Designing a Minibinder Against a Flavobacteriaceae DUF4890 Protein

A surface that mixes charged and oily side chains poses a double problem: a binder must cover the hydrocarbon without burying charges that lack partners. The target here, a DUF4890 domain-containing protein from Flavobacteriaceae, offered such a site, mostly helical, with arginines and lysines around valines and a tyrosine.

Target sequence: MLGTQNVSAQSLSQNQDRPEVAAKTQLHELTNQLNLSGEQGRTIYRALVTREVSYRKSVETNGAKSTQVSSDNKNTDAVFYAEMKKILKPEQFKKWESSLKK

Starting binder, 83 residues: SYTHEEKIELIEEIAEKKFGKVLERANNLSMDEIEKELDKVEEELLAMVEEMDEDPKDDILESFVYYKIAKGLIKIKEQLKNN

Predicted starting complex, target first:
Amino acid sequence: MLGTQNVSAQSLSQNQDRPEVAAKTQLHELTNQLNLSGEQGRTIYRALVTREVSYRKSVETNGAKSTQVSSDNKNTDAVFYAEMKKILKPEQFKKWESSLKK
Amino acid sequence: SYTHEEKIELIEEIAEKKFGKVLERANNLSMDEIEKELDKVEEELLAMVEEMDEDPKDDILESFVYYKIAKGLIKIKEQLKNN
Repeated sequence: MLGTQNVSAQSLSQNQDRPEVAAKTQLHELTNQLNLSGEQGRTIYRALVTREVSYRKSVETNGAKSTQVSSDNKNTDAVFYAEMKKILKPEQFKKWESSLKK
Repeated sequence: SYTHEEKIELIEEIAEKKFGKVLERANNLSMDEIEKELDKVEEELLAMVEEMDEDPKDDILESFVYYKIAKGLIKIKEQLKNN
């Protein structure tokens, strides 16, 4: 075995909910909902991964019950909302925005 | 051929070098310029993954690239806030 502890691979094999995996599931749902193009899908996927990593970092830093997590999530959601507005066509954006309310 | 873990380690090593170069320049760049540099890093890493990934159906290596880009952007933004 070559010389390094296999910590990264072990984390991947033991972590059932990796942020990039969770983001891919969300991307598939959005693609079906909005009929995303390949280019839209790639760009939105990056935004989804960034959002998921941001959510998890706030919890890791502050603890799940912290009011700081609520504040951080509002910022994270605002960034993601702005990204979706840039990426989506107007009709796609209206459909997506409506689904946030139910 | 190389294992999945060995390919991830190579991607991580190269990504860390590329982010280091962006981080060294970050105080001299606007946020838009930083995002453009990260798009360039992403493109380079994805091209590398395309060459090395023998079974792209499960997209594990590609997904890891997006994870590293997200982590890099967050780290750069945190450092700029501390300035």

Every structure and outcome below came from computational prediction, and none from a laboratory measurement. Mutations were always made in the binder, and each design was compared with the baseline, the best design up to that point.

1. Tyrosine 66, which lay against target Tyr45 and Arg46 from the binder's third helix, was mutated to phenylalanine. Predicted affinity turned out lower. The complex could not be modelled reliably, but since only the hydroxyl was removed, that polar tip probably suited these partly polar neighbors.

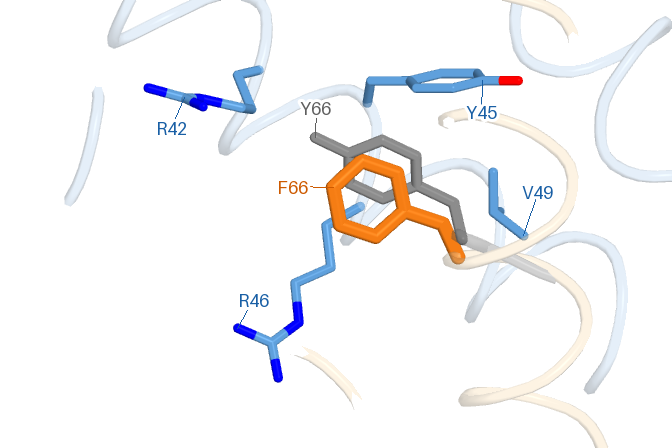
Tyrosine 66 to phenylalanine beside target Arg42, Tyr45, Arg46 and Val49, with the old side chain gray, the new one orange and target residues blue. In every panel, a dashed line is a polar contact in that particular model; the text follows the consensus of the predictions, so the two can differ.

2. Glutamate 42 became lysine and glutamate 78 became tyrosine, removing salt bridges to target Arg46 and Lys57, respectively. The modelled hold on the target loosened. No dependable pose emerged. Lysine may have repelled the arginine, although the two mutations could not be judged separately.

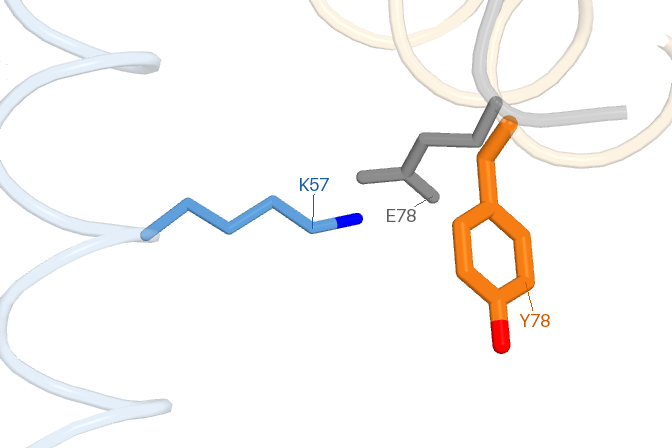
Glutamate 78 to tyrosine near target Lys57, superimposed on the baseline.

3. Glutamate 5 became aspartate, aspartate 59 became glutamate, and glutamate 78 became glutamine. The first had no lasting target contact, while the others paired with target Lys24 and Lys57. This binder was predicted to track the baseline closely and was not kept. Glu59 preserved its salt bridge, Gln78 only grazed Lys57, and binder Ile74 gained contact with target Thr50. The charge pair at position 78 therefore seemed dispensable.

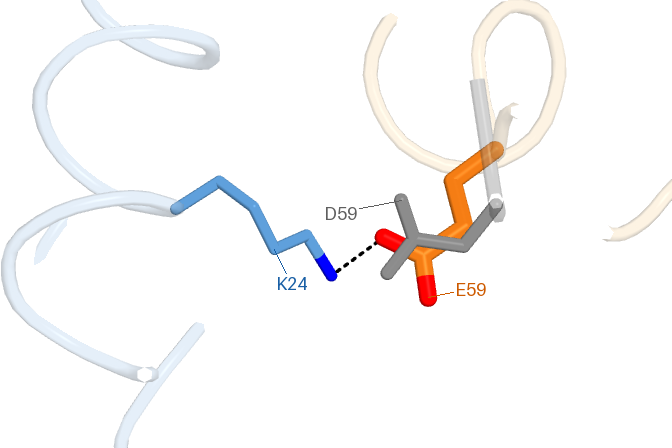
Aspartate 59 to glutamate beside target Lys24.

4. Alanine 70, nestled against target Val49, Thr50 and Val53, was mutated to serine. Predicted binding weakened sharply, and the binder's placement became uncertain. A hydroxyl pressed into this largely nonpolar patch would probably shed water without gaining a good hydrogen bond in return.

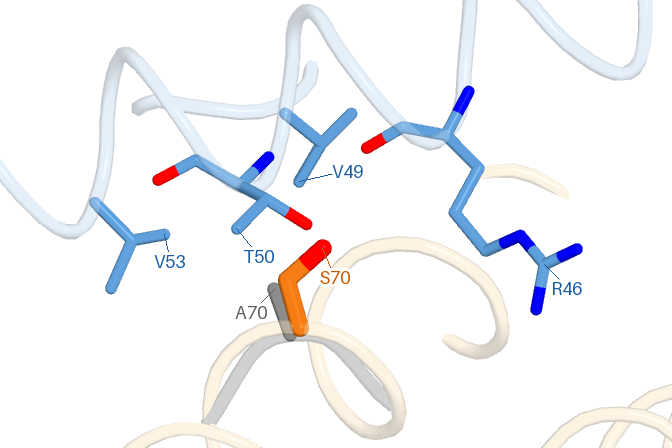
Alanine 70 to serine near target Arg46, Val49, Thr50 and Val53, superimposed on the baseline.

5. Tyrosine 66, the partner of target Tyr45 and Arg46, was changed to glutamate. This form was predicted to grip far less tightly and had no trustworthy pose. An acid might be expected to suit an arginine, but it apparently could not replace the broad face of the ring.

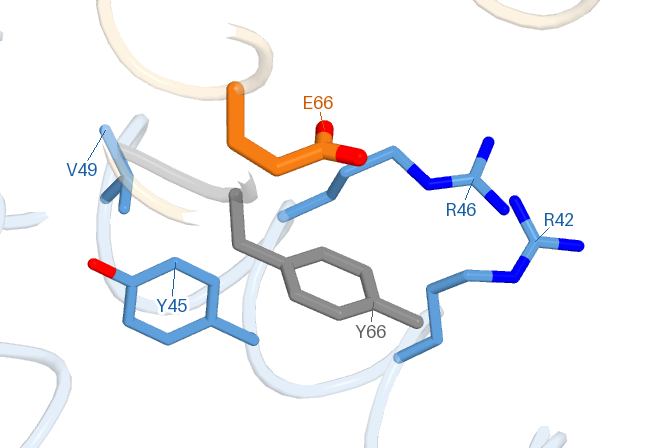
Tyrosine 66 to glutamate beside target Arg42, Tyr45, Arg46 and Val49.

6. Tyrosine 66 to methionine put a flexible, nonpolar chain in place of the ring that met target Tyr45 and Arg46. Computed affinity came out much lower, with no reliable arrangement of the complex. Hydrophobicity alone seemed insufficient, and the position appeared to favor a flat ring with a polar tip.

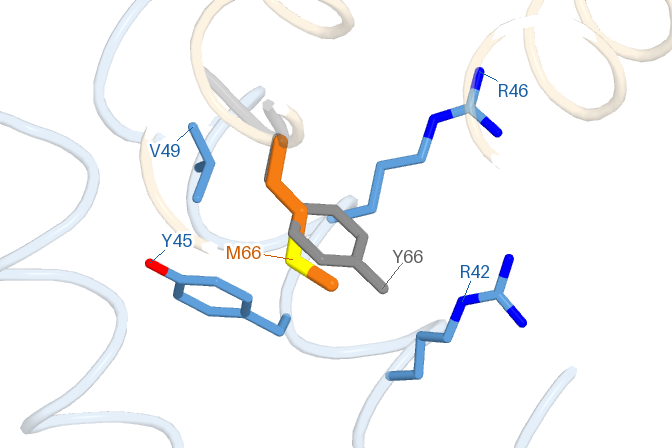
Tyrosine 66 to methionine beside target Arg42, Tyr45, Arg46 and Val49.

7. Tyrosine 67, which covered target Pro19, Glu20 and Val53, became aspartate, while glutamate 78, paired with target Lys57, became asparagine. The predicted hold loosened greatly, leaving the pose unresolved. Since position 78 had tolerated an amide in design 3, suspicion fell on Asp67, which would remove packing surface and put an acid near Glu20. Neither mutation was tested alone.

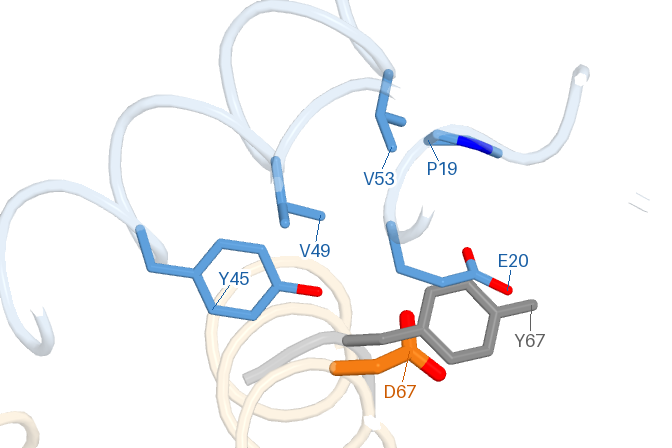
Tyrosine 67 to aspartate beside target Pro19, Glu20, Tyr45, Val49 and Val53.

8. Glutamate 5, a first-helix residue without a stable target partner, was mutated to aspartate on its own. The binder was expected to perform about like the baseline, which was retained. Asp5 found no partner either, so shortening this acid probably mattered little.

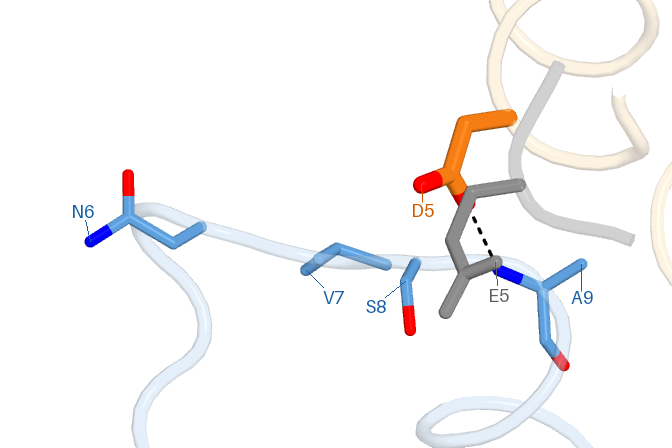
Glutamate 5 to aspartate near target Asn6, Val7, Ser8 and Ala9.

9. Isoleucine 69, which only brushed target Arg46, was shortened to valine. Modelled binding weakened, and no convincing pose was found. So light a contact hardly explained the loss. Isoleucine may also have supported the binder's own helical packing.

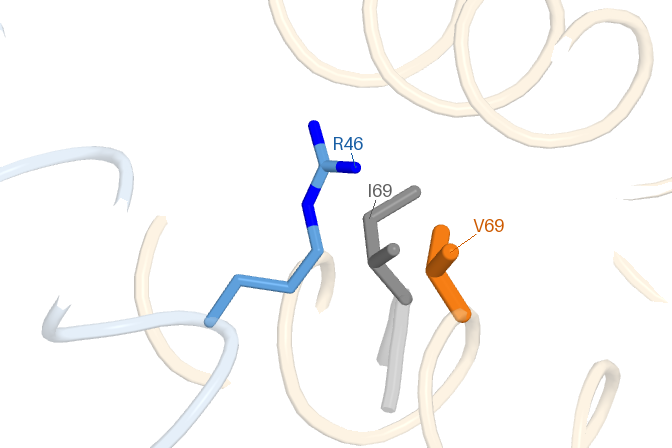
Isoleucine 69 to valine beside target Arg46.

10. Glutamate 42, in the second helix and salt-bridged to target Arg46, was mutated to glutamine. This form was predicted to grip more tightly and became the baseline. Gln42 hydrogen-bonded to Arg46, while binder Ile69 and Ile74 settled against target Arg46 and Thr50, respectively. Binder Ser63 lost its hydrogen bond to target Tyr45, and Ala70 its contact with target Val53. With binder Asp39 already pairing with Arg46, a neutral amide may have eased crowding among acids without adding the positive charge tried in design 2.

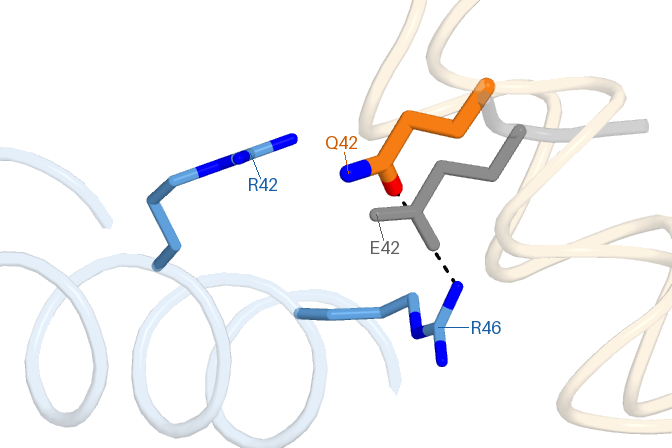
Glutamate 42 to glutamine beside target Arg42 and Arg46.

11. Aspartate 59 became glutamate, phenylalanine 64 became serine, and alanine 70 became tryptophan. They had, in turn, paired with target Lys24, skimmed Arg18 and Glu20, and rested on Val49 and Thr50. Predicted affinity fell steeply, and the complex lacked a credible pose. Glu59 had been tolerated earlier, so the likelier causes were a bulky indole in alanine's small space, the loss of the Phe64 ring, or both.

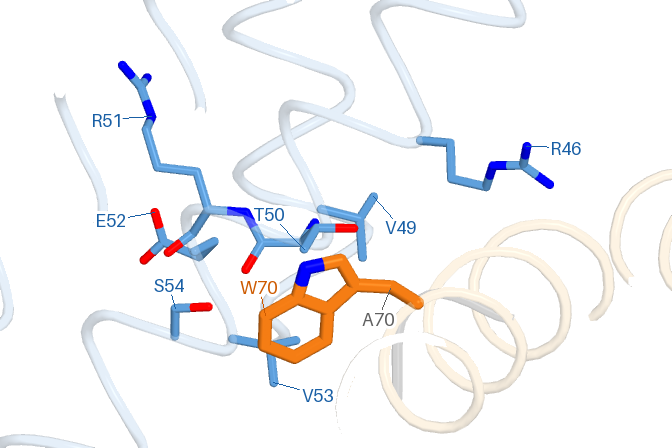
Alanine 70 to tryptophan near target Arg46, Val49, Thr50 and Val53, superimposed on the baseline.

12. Isoleucine 8, in the first helix and at the fringe of target Arg18, was mutated to glutamate. The modelled hold tightened greatly, and this design became the baseline. Glu8 formed a salt bridge with Arg18, binder His4 and Ile60 met target Leu12, and binder Ser63 regained its hydrogen bond to target Tyr45. Giving the loop arginine a complementary charge probably anchored this edge of the interface.

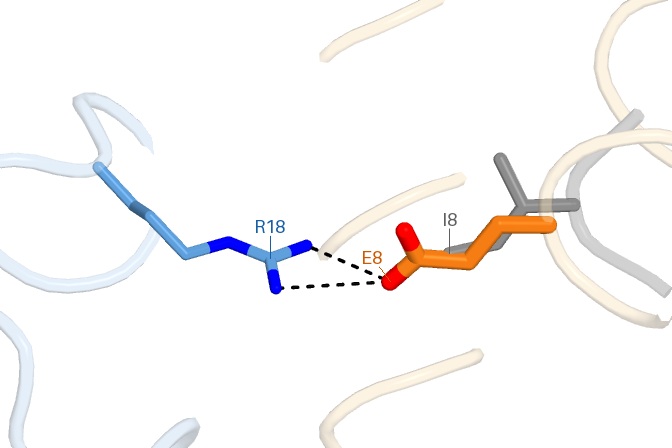
Isoleucine 8 to glutamate beside target Arg18.

13. Phenylalanine 19 became leucine, isoleucine 60 became arginine, and serine 63 became aspartate. Phe19 had no steady target contact, Ile60 lay on target Leu12 and Ser13, and Ser63 touched Glu20 and hydrogen-bonded to Tyr45. This binder was predicted to outbind the baseline, and all three mutations were carried forward. Asp63 kept serine's contacts, packed against Tyr45 and added a salt bridge to target Lys24. Leu19 and Arg60 had no lasting partners, and binder His4 left Leu12. Binder Glu35 paired with target Arg46 and escaped the like charge of target Glu83. Better charge matching was a plausible reason, though no mutation was isolated.

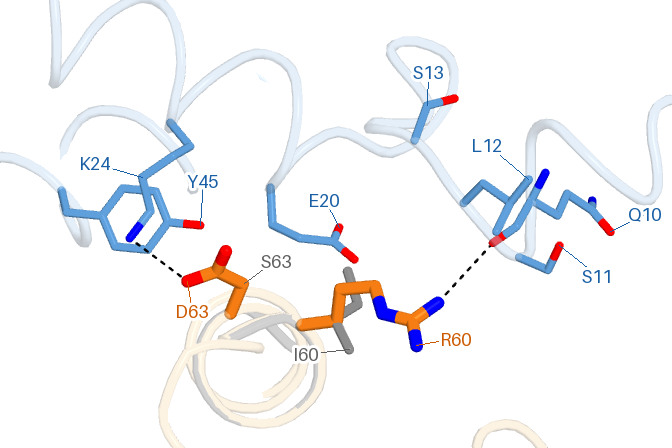
Serine 63 to aspartate and isoleucine 60 to arginine near target Leu12, Ser13, Glu20, Lys24 and Tyr45.

14. Lysine 71 and isoleucine 74 both became valine. Lys71 had scarcely reached target Val53, whereas Ile74 touched Thr50, Val53 and Lys57. Predicted binding strengthened, and the pair entered the baseline. Both valines packed against Val53, with Val74 giving up the other contacts. Compact hydrocarbon around a target valine plausibly helped, though the credit could not be divided.

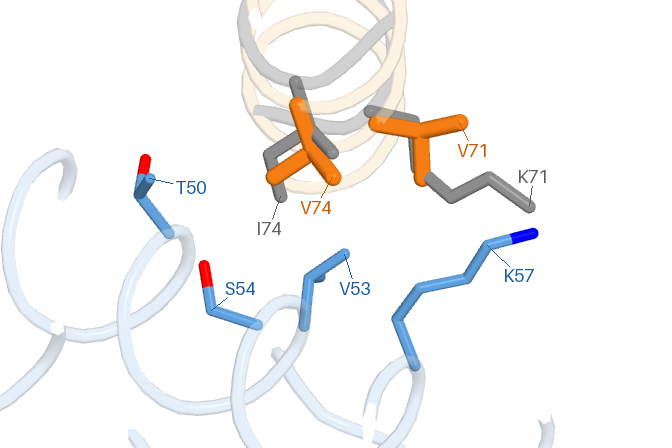
Lysine 71 and isoleucine 74 to valine near target Thr50, Val53, Ser54 and Lys57.

15. Glutamate 8 became aspartate, leucine 38 became tyrosine, and tyrosine 66 became serine. Glu8 had paired with target Arg18, Leu38 had grazed Arg46, and Tyr66 had covered Tyr45 and Arg46. This form was predicted to grip much less tightly. Asp8 and Tyr38 made no steady contacts, and Ser66 retained only Tyr45. Binder Glu35 lost its salt bridge and Asp63 its hydrogen bond, despite some new packing elsewhere. The shorter side chains at 8 and 66 may both have fallen short of their arginines.

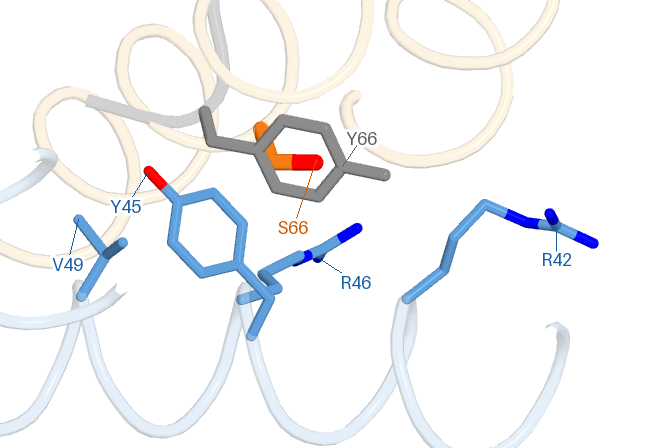
Tyrosine 66 to serine beside target Arg42, Tyr45, Arg46 and Val49.

16. Aspartate 63 became tryptophan, tyrosine 66 became isoleucine, and valine 74 became glutamine. Asp63 had engaged target Glu20, Lys24 and Tyr45, Tyr66 had covered Tyr45 and Arg46, and Val74 had met Val53. Computed affinity turned out far lower. Trp63 spread over target Lys24, Leu27, Arg42 and Tyr45, Ile66 added Arg42, and Gln74 added a hydrogen bond to Ser54, while binder Ile69 left Arg46. Broader contact apparently could not offset losing aspartate's polar bonds and tyrosine's ring, although the individual costs remained unknown.

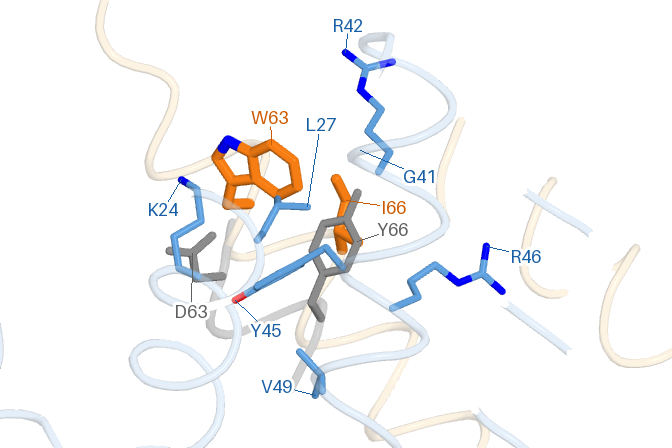
Aspartate 63 to tryptophan and tyrosine 66 to isoleucine near target Lys24, Leu27, Arg42, Tyr45 and Arg46.

17. Aspartate 39, salt-bridged to target Arg46, was mutated to tyrosine. The predicted hold was essentially unchanged, so the baseline stayed. Tyr39 lay against Arg46, binder Glu43 replaced Glu35 as a salt-bridge partner, and Ile69 lost contact. The arginine seemed able to draw on alternative acids nearby.

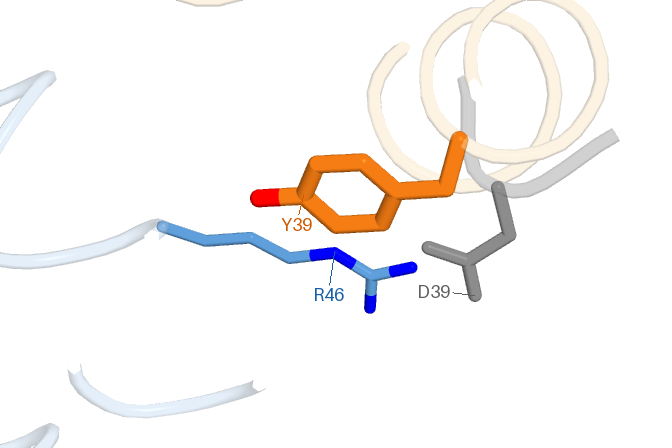
Aspartate 39 to tyrosine beside target Arg46.

Design 14 was the best overall, with a confidently modelled interface and far stronger predicted binding than the start. It carried Glu8, Leu19, Gln42, Arg60, Asp63, Val71 and Val74.

Final binder: SYTHEEKEELIEEIAEKKLGKVLERANNLSMDEIEKELDKVQEELLAMVEEMDEDPKDDRLEDFVYYKIAVGLVKIKEQLKNN

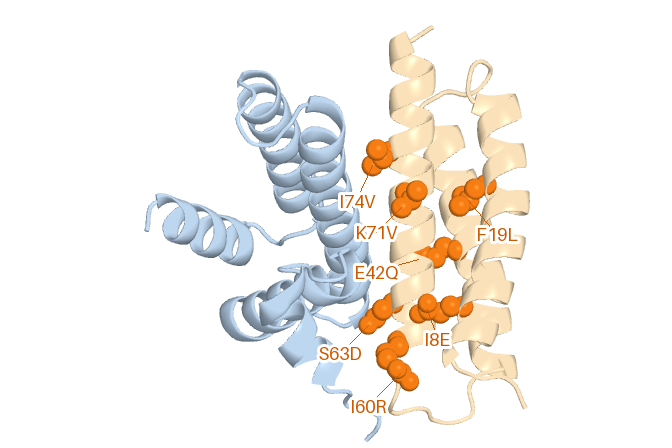
The final complex, with the target pale blue, the binder pale orange and side chains that differ from the start as orange spheres.

The predictions favored a closely packed third helix bordered by well-placed acids. At its center, they preferred binder Tyr66 over every replacement tried against target Tyr45 and Arg46, and Ala70 against target Val49 and Thr50. Binder Ile69 beat valine, while Tyr67 over target Pro19, Glu20 and Val53 and the valines at 71 and 74 were supported only by combined mutations.

Around that center, the predictions favored binder Glu8 for target Arg18, acids at 59 and 63 for target Lys24, and neutral Gln42 with nearby acids for target Arg46. Binder positions 5, 39 and 78 appeared more forgiving. The changes to avoid were replacing Tyr66, making position 70 polar and, less certainly, enlarging it, shortening Glu8, or placing an acid at 67 or a positive charge at 42.